Side-chain substitutions in a minibinder against the repressor AllR

The site on the HTH-type transcriptional repressor AllR, from Pseudomonadota, posed a problem of mixed chemistry: a binder had to cover aliphatic side chains on a mostly helical surface while accommodating the charged and polar groups among them.

Target sequence: MHLERVTNILEFVSQRDVANVAEICASLNLPKPTVYRLVHNLVSVGLLEPAARGSFRIGARLKQMTQIDQSDQALRDLIAPTLKESAIEHGCAFFLSRLRGRAVEIIHVETPNSGVSYLHPGLGKRPLHACSCAKVIAAFSPELLKPEDMEGRLRAYTEYTLTRVEDLHQELATIRDRGFAECVEELERGICSVAAPLAASGPGAAMSVGATGSLRLFTPAFREMLGHQITAIAAEIASRLDWGEAATSTTAQVS

Starting 86-residue minibinder: MLRKLLKQKMSVVILVFPNDDDPDKVDMLIIYSNANGNLIFETETISTDEFIDLVKTYGIQYEEVDDGDDSFIFAWVSPDDDDDDN

This is the structural model for those sequences.
């Protein structure tokens, strides 16, 4: 019972980025005095930390002790040369994205050499239903993300945005058949992207790699070629990381 | 579960609670990061003797968080920081 309450508070805060006591109480059906006491204890050991106006976030101590940010950095370092080479070759930005809970964000971008005109996607969160990076995760890893998880948040950004759960399911079926996802003016007119899952299973199932650029550059033929190349890049990276296909080590990790 | 993570040299945080039904057992919340950078929250119940053995074997550090009826042990291990193995 105590374990369950602590677990639920930490999961709730982790998934929402920040939460205040009222939100925790309402979502978890817990009395205010109980939540105040538990949050105080979690703050005292650095598992939560204060944020603005009486809200809380996952604490820096927890992040440091689980090495959450260092895991991302090692992956970025590994894939950056490949994404940079691809960005130079194709004249557009290439990116790495991650699904964390019910939020997807671009966490790394490589760009063409200076003197080449390109669109930079920017780091940060993307709408789940209107980006290739999240749609491709939902298509290949439905246990991690489903159209039903997006219900109530299907804002129309353009006339091309998919705003119905049923339409998203059909889109995911198309993505599975093709092997990669496209976003064609669905978030912003004149902007396109293509993405593939980083791996079919394991840790990489929550990640995607892709490219983005203008509609003029991203013709249907260009997107088809990039989709297949990005899929091949993802498979190579996943193999090196033992994500999806076993590159089994015969040596124990503790030596 | 915890033993598996420790054998894999995972960095973990562990919240340890008394088991309500059996004083010779503890309930644990195990928190770690997967390679995707997501926090994973898992629970496990083991004997107190086994937990003590894991503390000694893997150098688990801990502190008590005392809140009367809501007390727990905050524990952690970060093996990669102390080991120069490749």
């Amino acid at each position: 019972m105590h374990l369950e309450r602590v677990t639920n508070i930490l999961e709730f805060v982790s998934q929402r980025d920040v939460a205040n006591v009222a939100e925790i109480c309402a979502s978890l059906n817990l009395p205010k005095p109980t939540v105040y006491r538990l949050v105080h204890n979690l703050v005292s050991v650095g598992l939560l930390e204060p944020a603005a106006r009486g809200s809380f976030r996952i604490g820096a101590r927890l992040k440091q002790m689980t090495q959450i940010d260092q895991s991302d950095q090692a992956l970025r370092d590994l894939i950056a040369p490949t994404l940079k080479e691809s960005a130079i070759e194709h004249g557009c930005a290439f990116f790495l994205s991650r699904l964390r809970g019910r939020a997807v964000e671009i966490i790394h971008v490589e760009t063409p050499n200076s003197g080449v005109s390109y669109l930079h996607p920017g780091l940060g969160k993307r709408p789940l239903h209107a980006c290739s990076c999240a749609k491709v995760i939902a298509a290949f890893s439905p246990e991690l993300l489903k159209p039903e998880d997006m219900e109530g948040r299907l804002r129309a950004y353009t006339e091309y945005t998919l705003t119905r759960v049923e339409d998203l399911h059909q889109e995911l079926a198309t993505i599975r058949d093709r092997g990669f996802a496209e976003c064609v003016e669905e978030l912003e007119r004149g902007i396109c992207s293509v993405a593939a899952p980083l791996a079919a299973s394991g840790p990489g199932a929550a990640m995607s790699v892709g490219a983005t650029g203008s509609l003029r550059l991203f013709t249907p033929a260009f997107r088809e070629m990039l989709g297949h190349q990005i899929t091949a890049i993802a498979a190579e990276i996943a193999s090196r990381l033992d994500w999806g296909e076993a590159a089994t080590s015969t040596t124990a990790q503790v030596s | 579960m915890l033993r598996k993570l420790l054998k894999q040299k995972m960095s973990v945080v562990i919240l340890v609670f008394p088991n309500d039904d059996d004083p010779d057992k503890v309930d644990m919340l195990i928190i770690y990061s997967n390679a995707n950078g997501n926090l994973i929250f898992e629970t496990e119940t083991i004997s107190t003797d086994e937990f003590i053995d894991l503390v000694k074997t893997y150098g688990i550090q801990y502190e008590e968080v005392d809140d009367g009826d809501d007390s727990f042990i905050f524990a952690w291990v970060s093996p990669d920081d102390d080991d120069d193995d490749n």

All structures and effects on binding described here were computed, and none was measured. The binder laid its strands against the site, and each variant was built from and compared with the running best.

(1) Serine 11 to alanine, asparagine 36 to glutamine, asparagine 38 to arginine and threonine 57 to isoleucine were predicted to strengthen binding and were carried forward. Binder Ala11 still lay against target Thr66 and Gln67, without serine's hydrogen bond to Gln67. The other new residues made little or no contact, so the interface did not explain the gain.

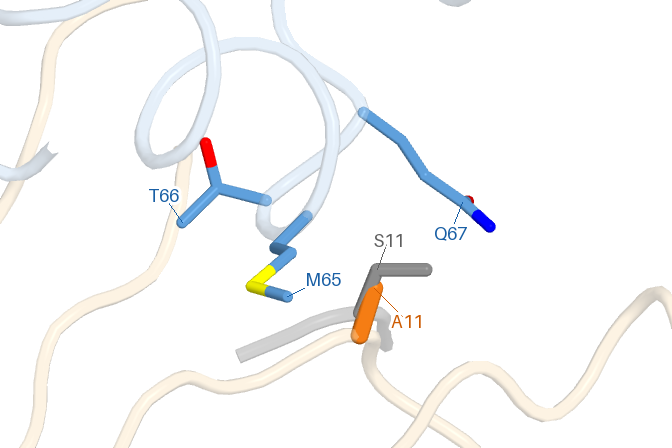
Serine 11 to alanine near target Thr66 and Gln67, with the old side chain gray, the new orange and target residues blue. Only one of the repeated predictions is pictured each time, with dashes for its possible hydrogen bonds; a bond that most other predictions lack is treated as absent in the text.

(2) Methionine 10 to glutamine, valine 13 to glutamate, alanine 35 to leucine and arginine 38 to leucine were strongly disfavored by the calculation. No reliable complex emerged. Of the replaced residues, only Val13 had been well engaged, against target Leu62, Met65 and Thr66, making a buried charge the likeliest cause.

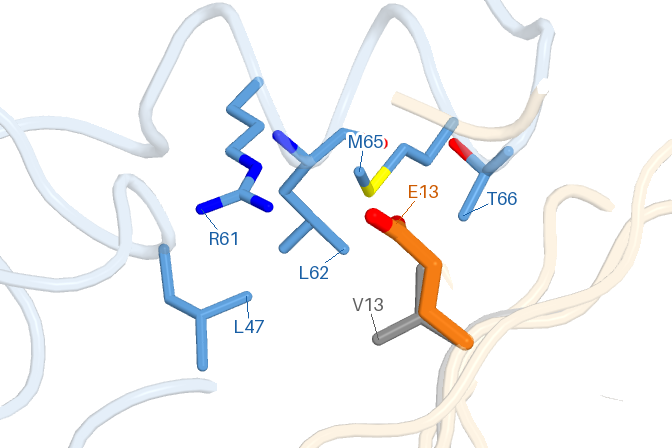
Valine 13 to glutamate near target Leu62, Met65 and Thr66.

(3) Valine 13 to methionine, isoleucine 31 to tyrosine, aspartate 70 to tyrosine and tryptophan 76 to isoleucine gave a far poorer predicted binder. Its placement was uncertain. Binder Val13 and Ile31 had both met target Leu62, where larger side chains may not have fitted.

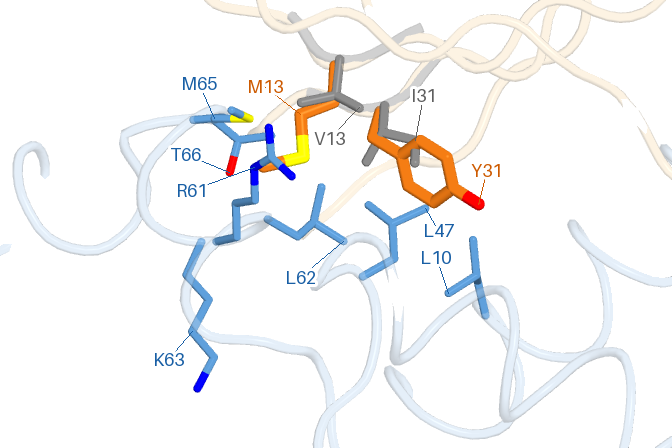
Valine 13 to methionine and isoleucine 31 to tyrosine around target Leu62.

(4) Methionine 10 to isoleucine, alanine 11 to serine, tryptophan 76 to phenylalanine and serine 78 to asparagine were expected to reduce affinity. Binder Phe76 still reached target Met65, but Ser11 only grazed the target, and the binder shifted, parting its Ser33 from target Ile68. Looser packing along this edge may have been responsible.

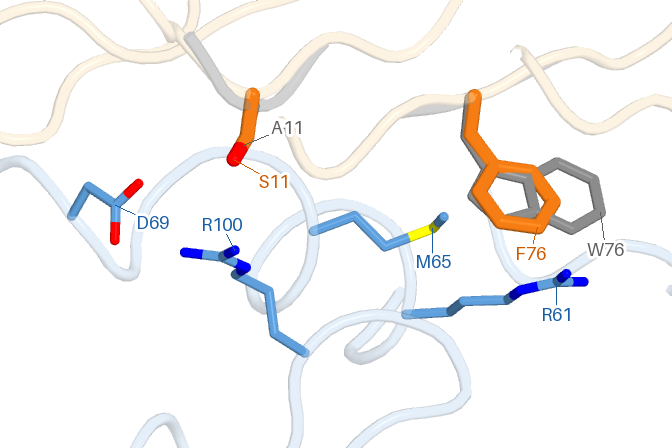
Alanine 11 to serine and tryptophan 76 to phenylalanine near target Met65 and Arg100.

(5) Glutamine 8 to tyrosine, methionine 10 to glutamine, phenylalanine 17 to tyrosine and phenylalanine 74 to tyrosine left predicted binding essentially unchanged and were not kept. In a shifted pose, binder rings 17 and 74 lost target Val6 and Val45, respectively, but retained their other partners, suggesting that the hydroxyls were tolerated.

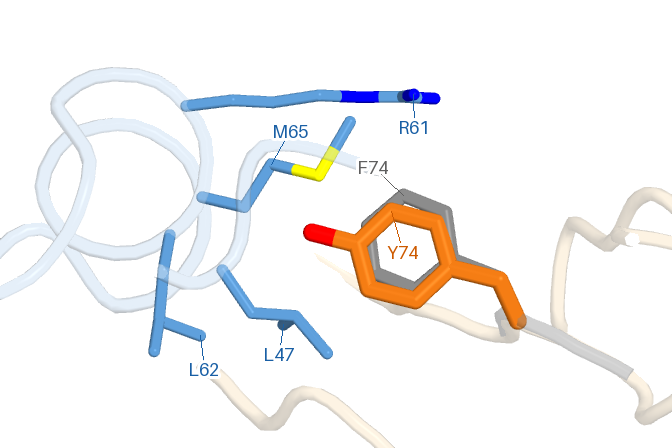
Phenylalanine 74 to tyrosine near target Leu47, Arg61 and Met65.

(6) Valine 13 to isoleucine, serine 33 to asparagine, glycine 37 to alanine and leucine 39 to phenylalanine were predicted to weaken binding. Yet binder Ile13 added target Leu47, Phe39 added target Lys63, and Asn33 hydrogen-bonded to the backbone of target Thr66. These gains left the result unexplained, although crowding was possible.

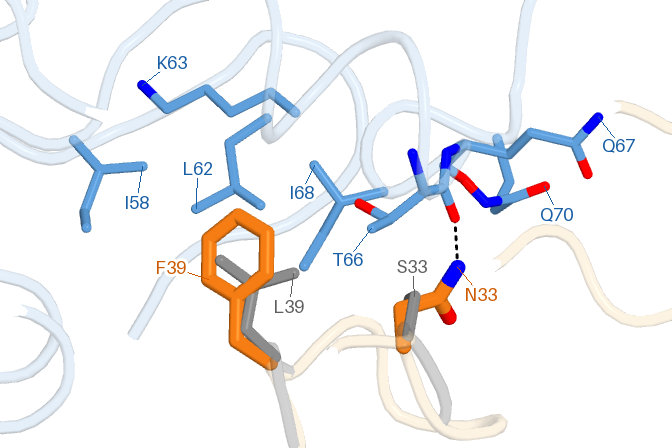
Leucine 39 to phenylalanine and serine 33 to asparagine near target Lys63, Thr66 and Ile68.

(7) Isoleucine 31 to histidine and phenylalanine 74 to methionine were expected to reduce affinity sharply. The binder could not be placed with confidence. Polar histidine probably suited target Leu62 less than isoleucine had, though its effect was not separable from methionine's.

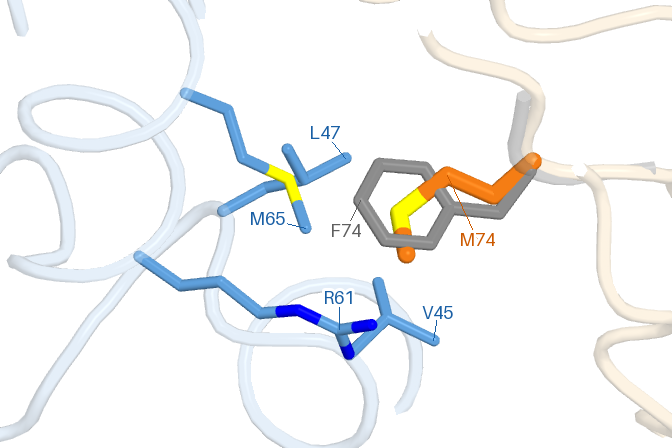
Phenylalanine 74 to methionine near target Val45, Leu47 and Met65.

(8) With leucine 29 to phenylalanine, serine 33 to phenylalanine, glycine 37 to glutamine and arginine 38 to isoleucine, the variant was predicted to bind far worse. No dependable pose was found. Binder Leu29 had rested on target Thr7 and Ser33 on target Ile68, and either spot may have lacked room for a ring.

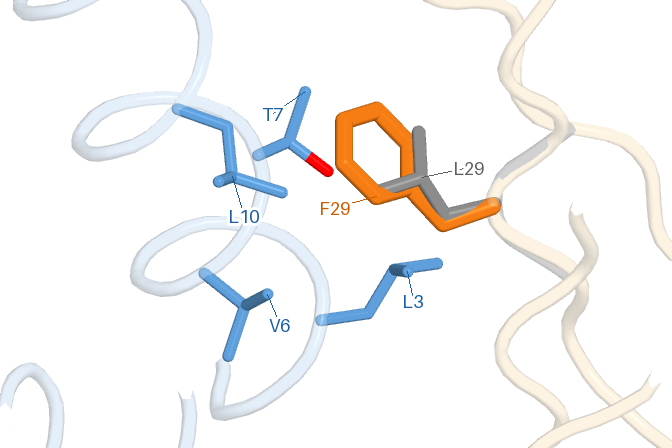
Leucine 29 to phenylalanine near target Leu3, Val6, Thr7 and Leu10.

(9) Glutamine 8 to alanine, alanine 11 to glutamate, leucine 29 to phenylalanine and glutamate 63 to isoleucine were disfavored by the calculation. Binder Phe29 extended its packing to target Leu3 and Leu10, but the binder moved off target Ile68 and lost Glu63's salt bridge to target Arg61. The losses apparently outweighed the new contacts.

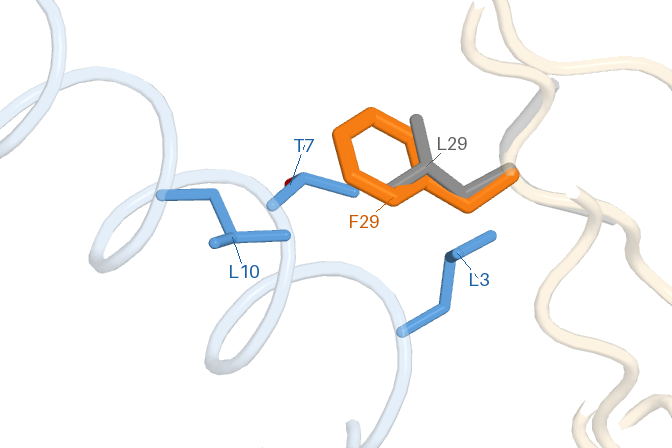
Leucine 29 to phenylalanine beside target Leu3, Thr7 and Leu10.

(10) Alanine 11 to isoleucine and phenylalanine 41 to isoleucine produced a much poorer predicted binder. Its binding mode was unresolved. Binder Phe41 had spanned target Leu10, Glu11 and Ser14, a stretch of helix that isoleucine perhaps could not cover; bulk at binder position 11 may also have mattered.

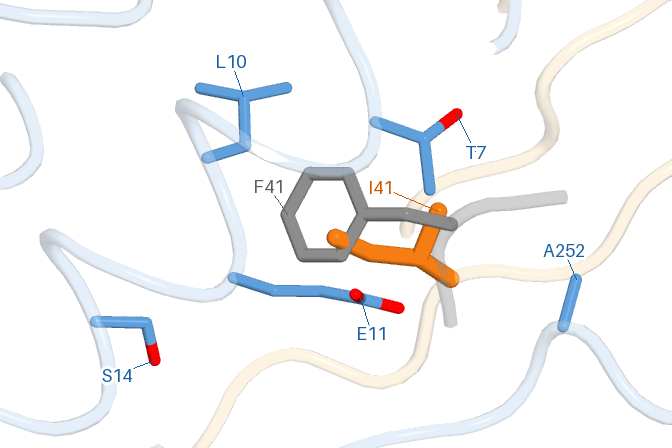
Phenylalanine 41 to isoleucine near target Leu10, Glu11 and Ser14.

(11) Aspartate 27 to isoleucine, leucine 39 to phenylalanine, aspartate 70 to glutamine and tryptophan 76 to valine were predicted to weaken binding greatly. As the binder shifted, its residue 39 lost target Ile68, residue 76 traded target Met65 for Arg61, and residue 70 gave up its salt bridge to target Arg37. Any of these could have contributed.

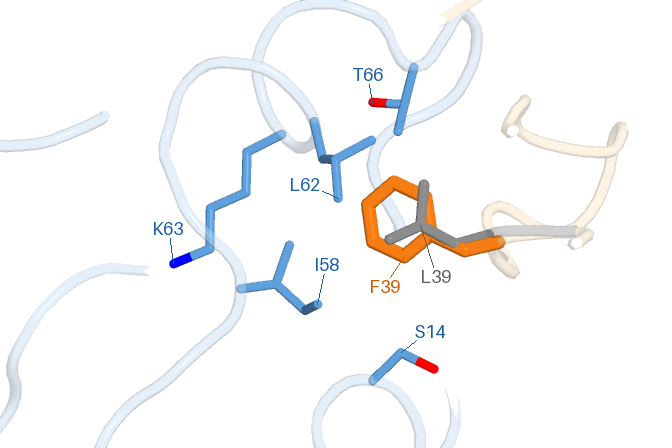
Leucine 39 to phenylalanine near target Ile58, Leu62 and Thr66.

(12) Glycine 68 to proline and phenylalanine 74 to leucine were strongly favored by the calculation and entered the running best. Binder Leu74 kept target Val45 and Leu47 while releasing Arg61 and Met65, and Pro68 made no lasting contact. Leucine may have fitted the aliphatic pair more comfortably, or proline may have stiffened its loop; neither was tested alone.

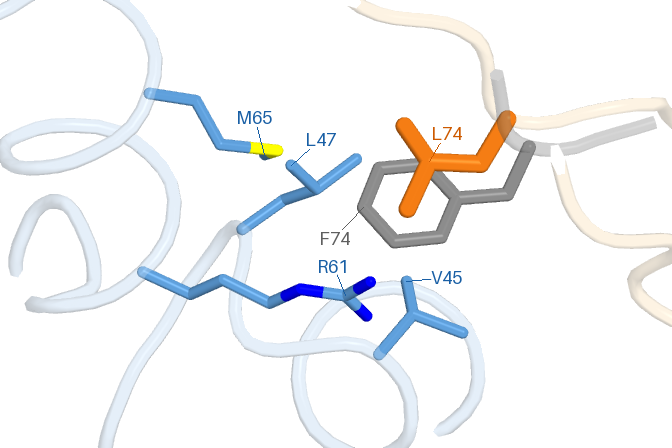
Phenylalanine 74 to leucine near target Val45, Leu47 and Met65.

(13) Serine 33 to alanine, alanine 35 to proline, aspartate 70 to tyrosine and phenylalanine 72 to tyrosine were expected to enhance affinity and were retained. Binder Tyr70 lay against target His2, Arg37 and Leu38, while binder Asp69 took over the salt bridge to Arg37. The backbone of Tyr70 hydrogen-bonded to target Asn41, as did Tyr72, where phenylalanine had made no steady contact. Adding these interactions while preserving the charge pair plausibly explained the gain.

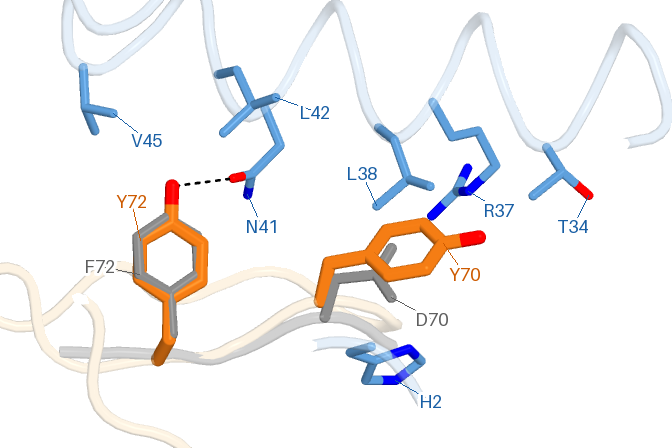
Aspartate 70 to tyrosine and phenylalanine 72 to tyrosine near target His2, Arg37 and Asn41.

(14) With phenylalanine 17 to isoleucine, tyrosine 32 to alanine, alanine 33 to threonine and leucine 39 to alanine, the variant was predicted to bind much worse. Binder Leu39 had covered target Ile58, Leu62, Thr66 and Ile68, whereas alanine hardly reached the target, probably leaving this patch underfilled. The binder also shifted and lost its salt bridge to target Arg37.

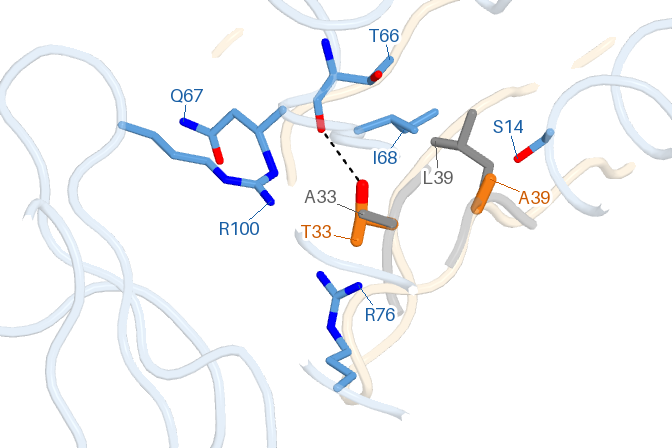
Leucine 39 to alanine and alanine 33 to threonine near target Thr66 and Ile68.

(15) Leucine 29 to arginine, alanine 33 to tryptophan, aspartate 69 to isoleucine and tyrosine 72 to lysine were heavily disfavored by the calculation. No trustworthy complex resulted. Removing the partners of target Arg37 and Asn41, adding positive charge and crowding target Ile68 were all possible causes.

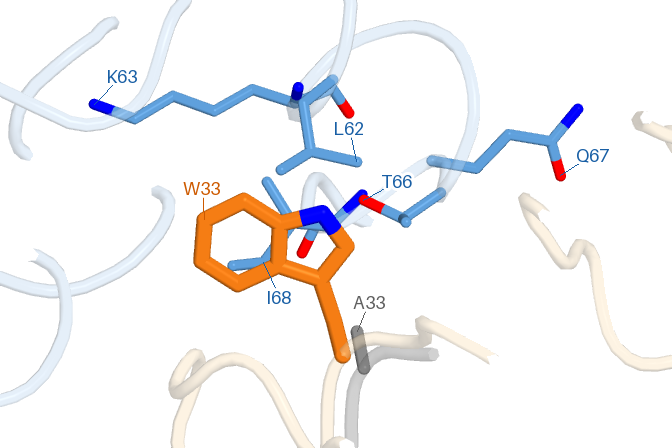
Alanine 33 to tryptophan near target Thr66, Gln67 and Ile68.

Variant 13 was the best overall. It combined the substitutions of variants 1, 12 and 13, gave a confidently modelled interface, and was predicted to bind far better than the starting design.

Final sequence: MLRKLLKQKMAVVILVFPNDDDPDKVDMLIIYANPQGRLIFETETISTDEFIDLVKIYGIQYEEVDDPDYSYILAWVSPDDDDDDN

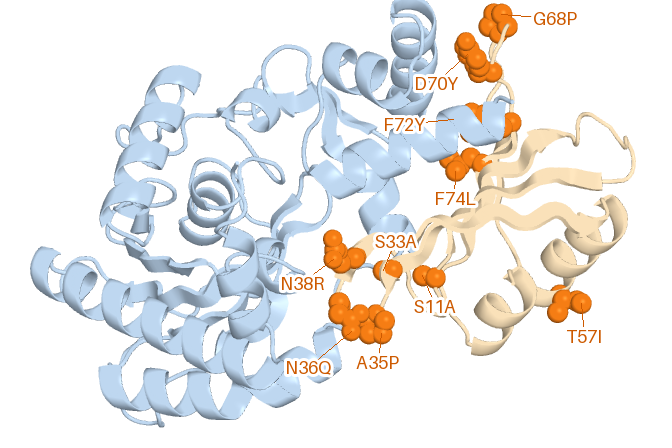
The final complex, with the target pale blue, the binder pale orange and side chains differing from the start as orange spheres.

The predictions favored medium-sized aliphatic side chains at the center of the binder's sheet: Val13, Ile31 and Leu39 around target Leu62, and Leu74 on target Val45 and Leu47. Aromatic residues flanked them, with Phe17 on target His2 and Leu3, Phe41 along target Leu10 to Ser14, and Trp76 on target Met65. Small residues were preferred at binder positions 11 and 33. At the polar rim, the favored design paired Glu63 and Asp69 with target Arg61 and Arg37, respectively, and set Tyr70 and Tyr72 beside target Asn41.

Because substitutions always came in groups, the features to avoid remained inferences. The calculation disfavored variants that put polar groups against target Leu62, introduced rings at binder positions 29 or 33, enlarged or truncated binder Leu39, or shrank binder Phe41 or Trp76.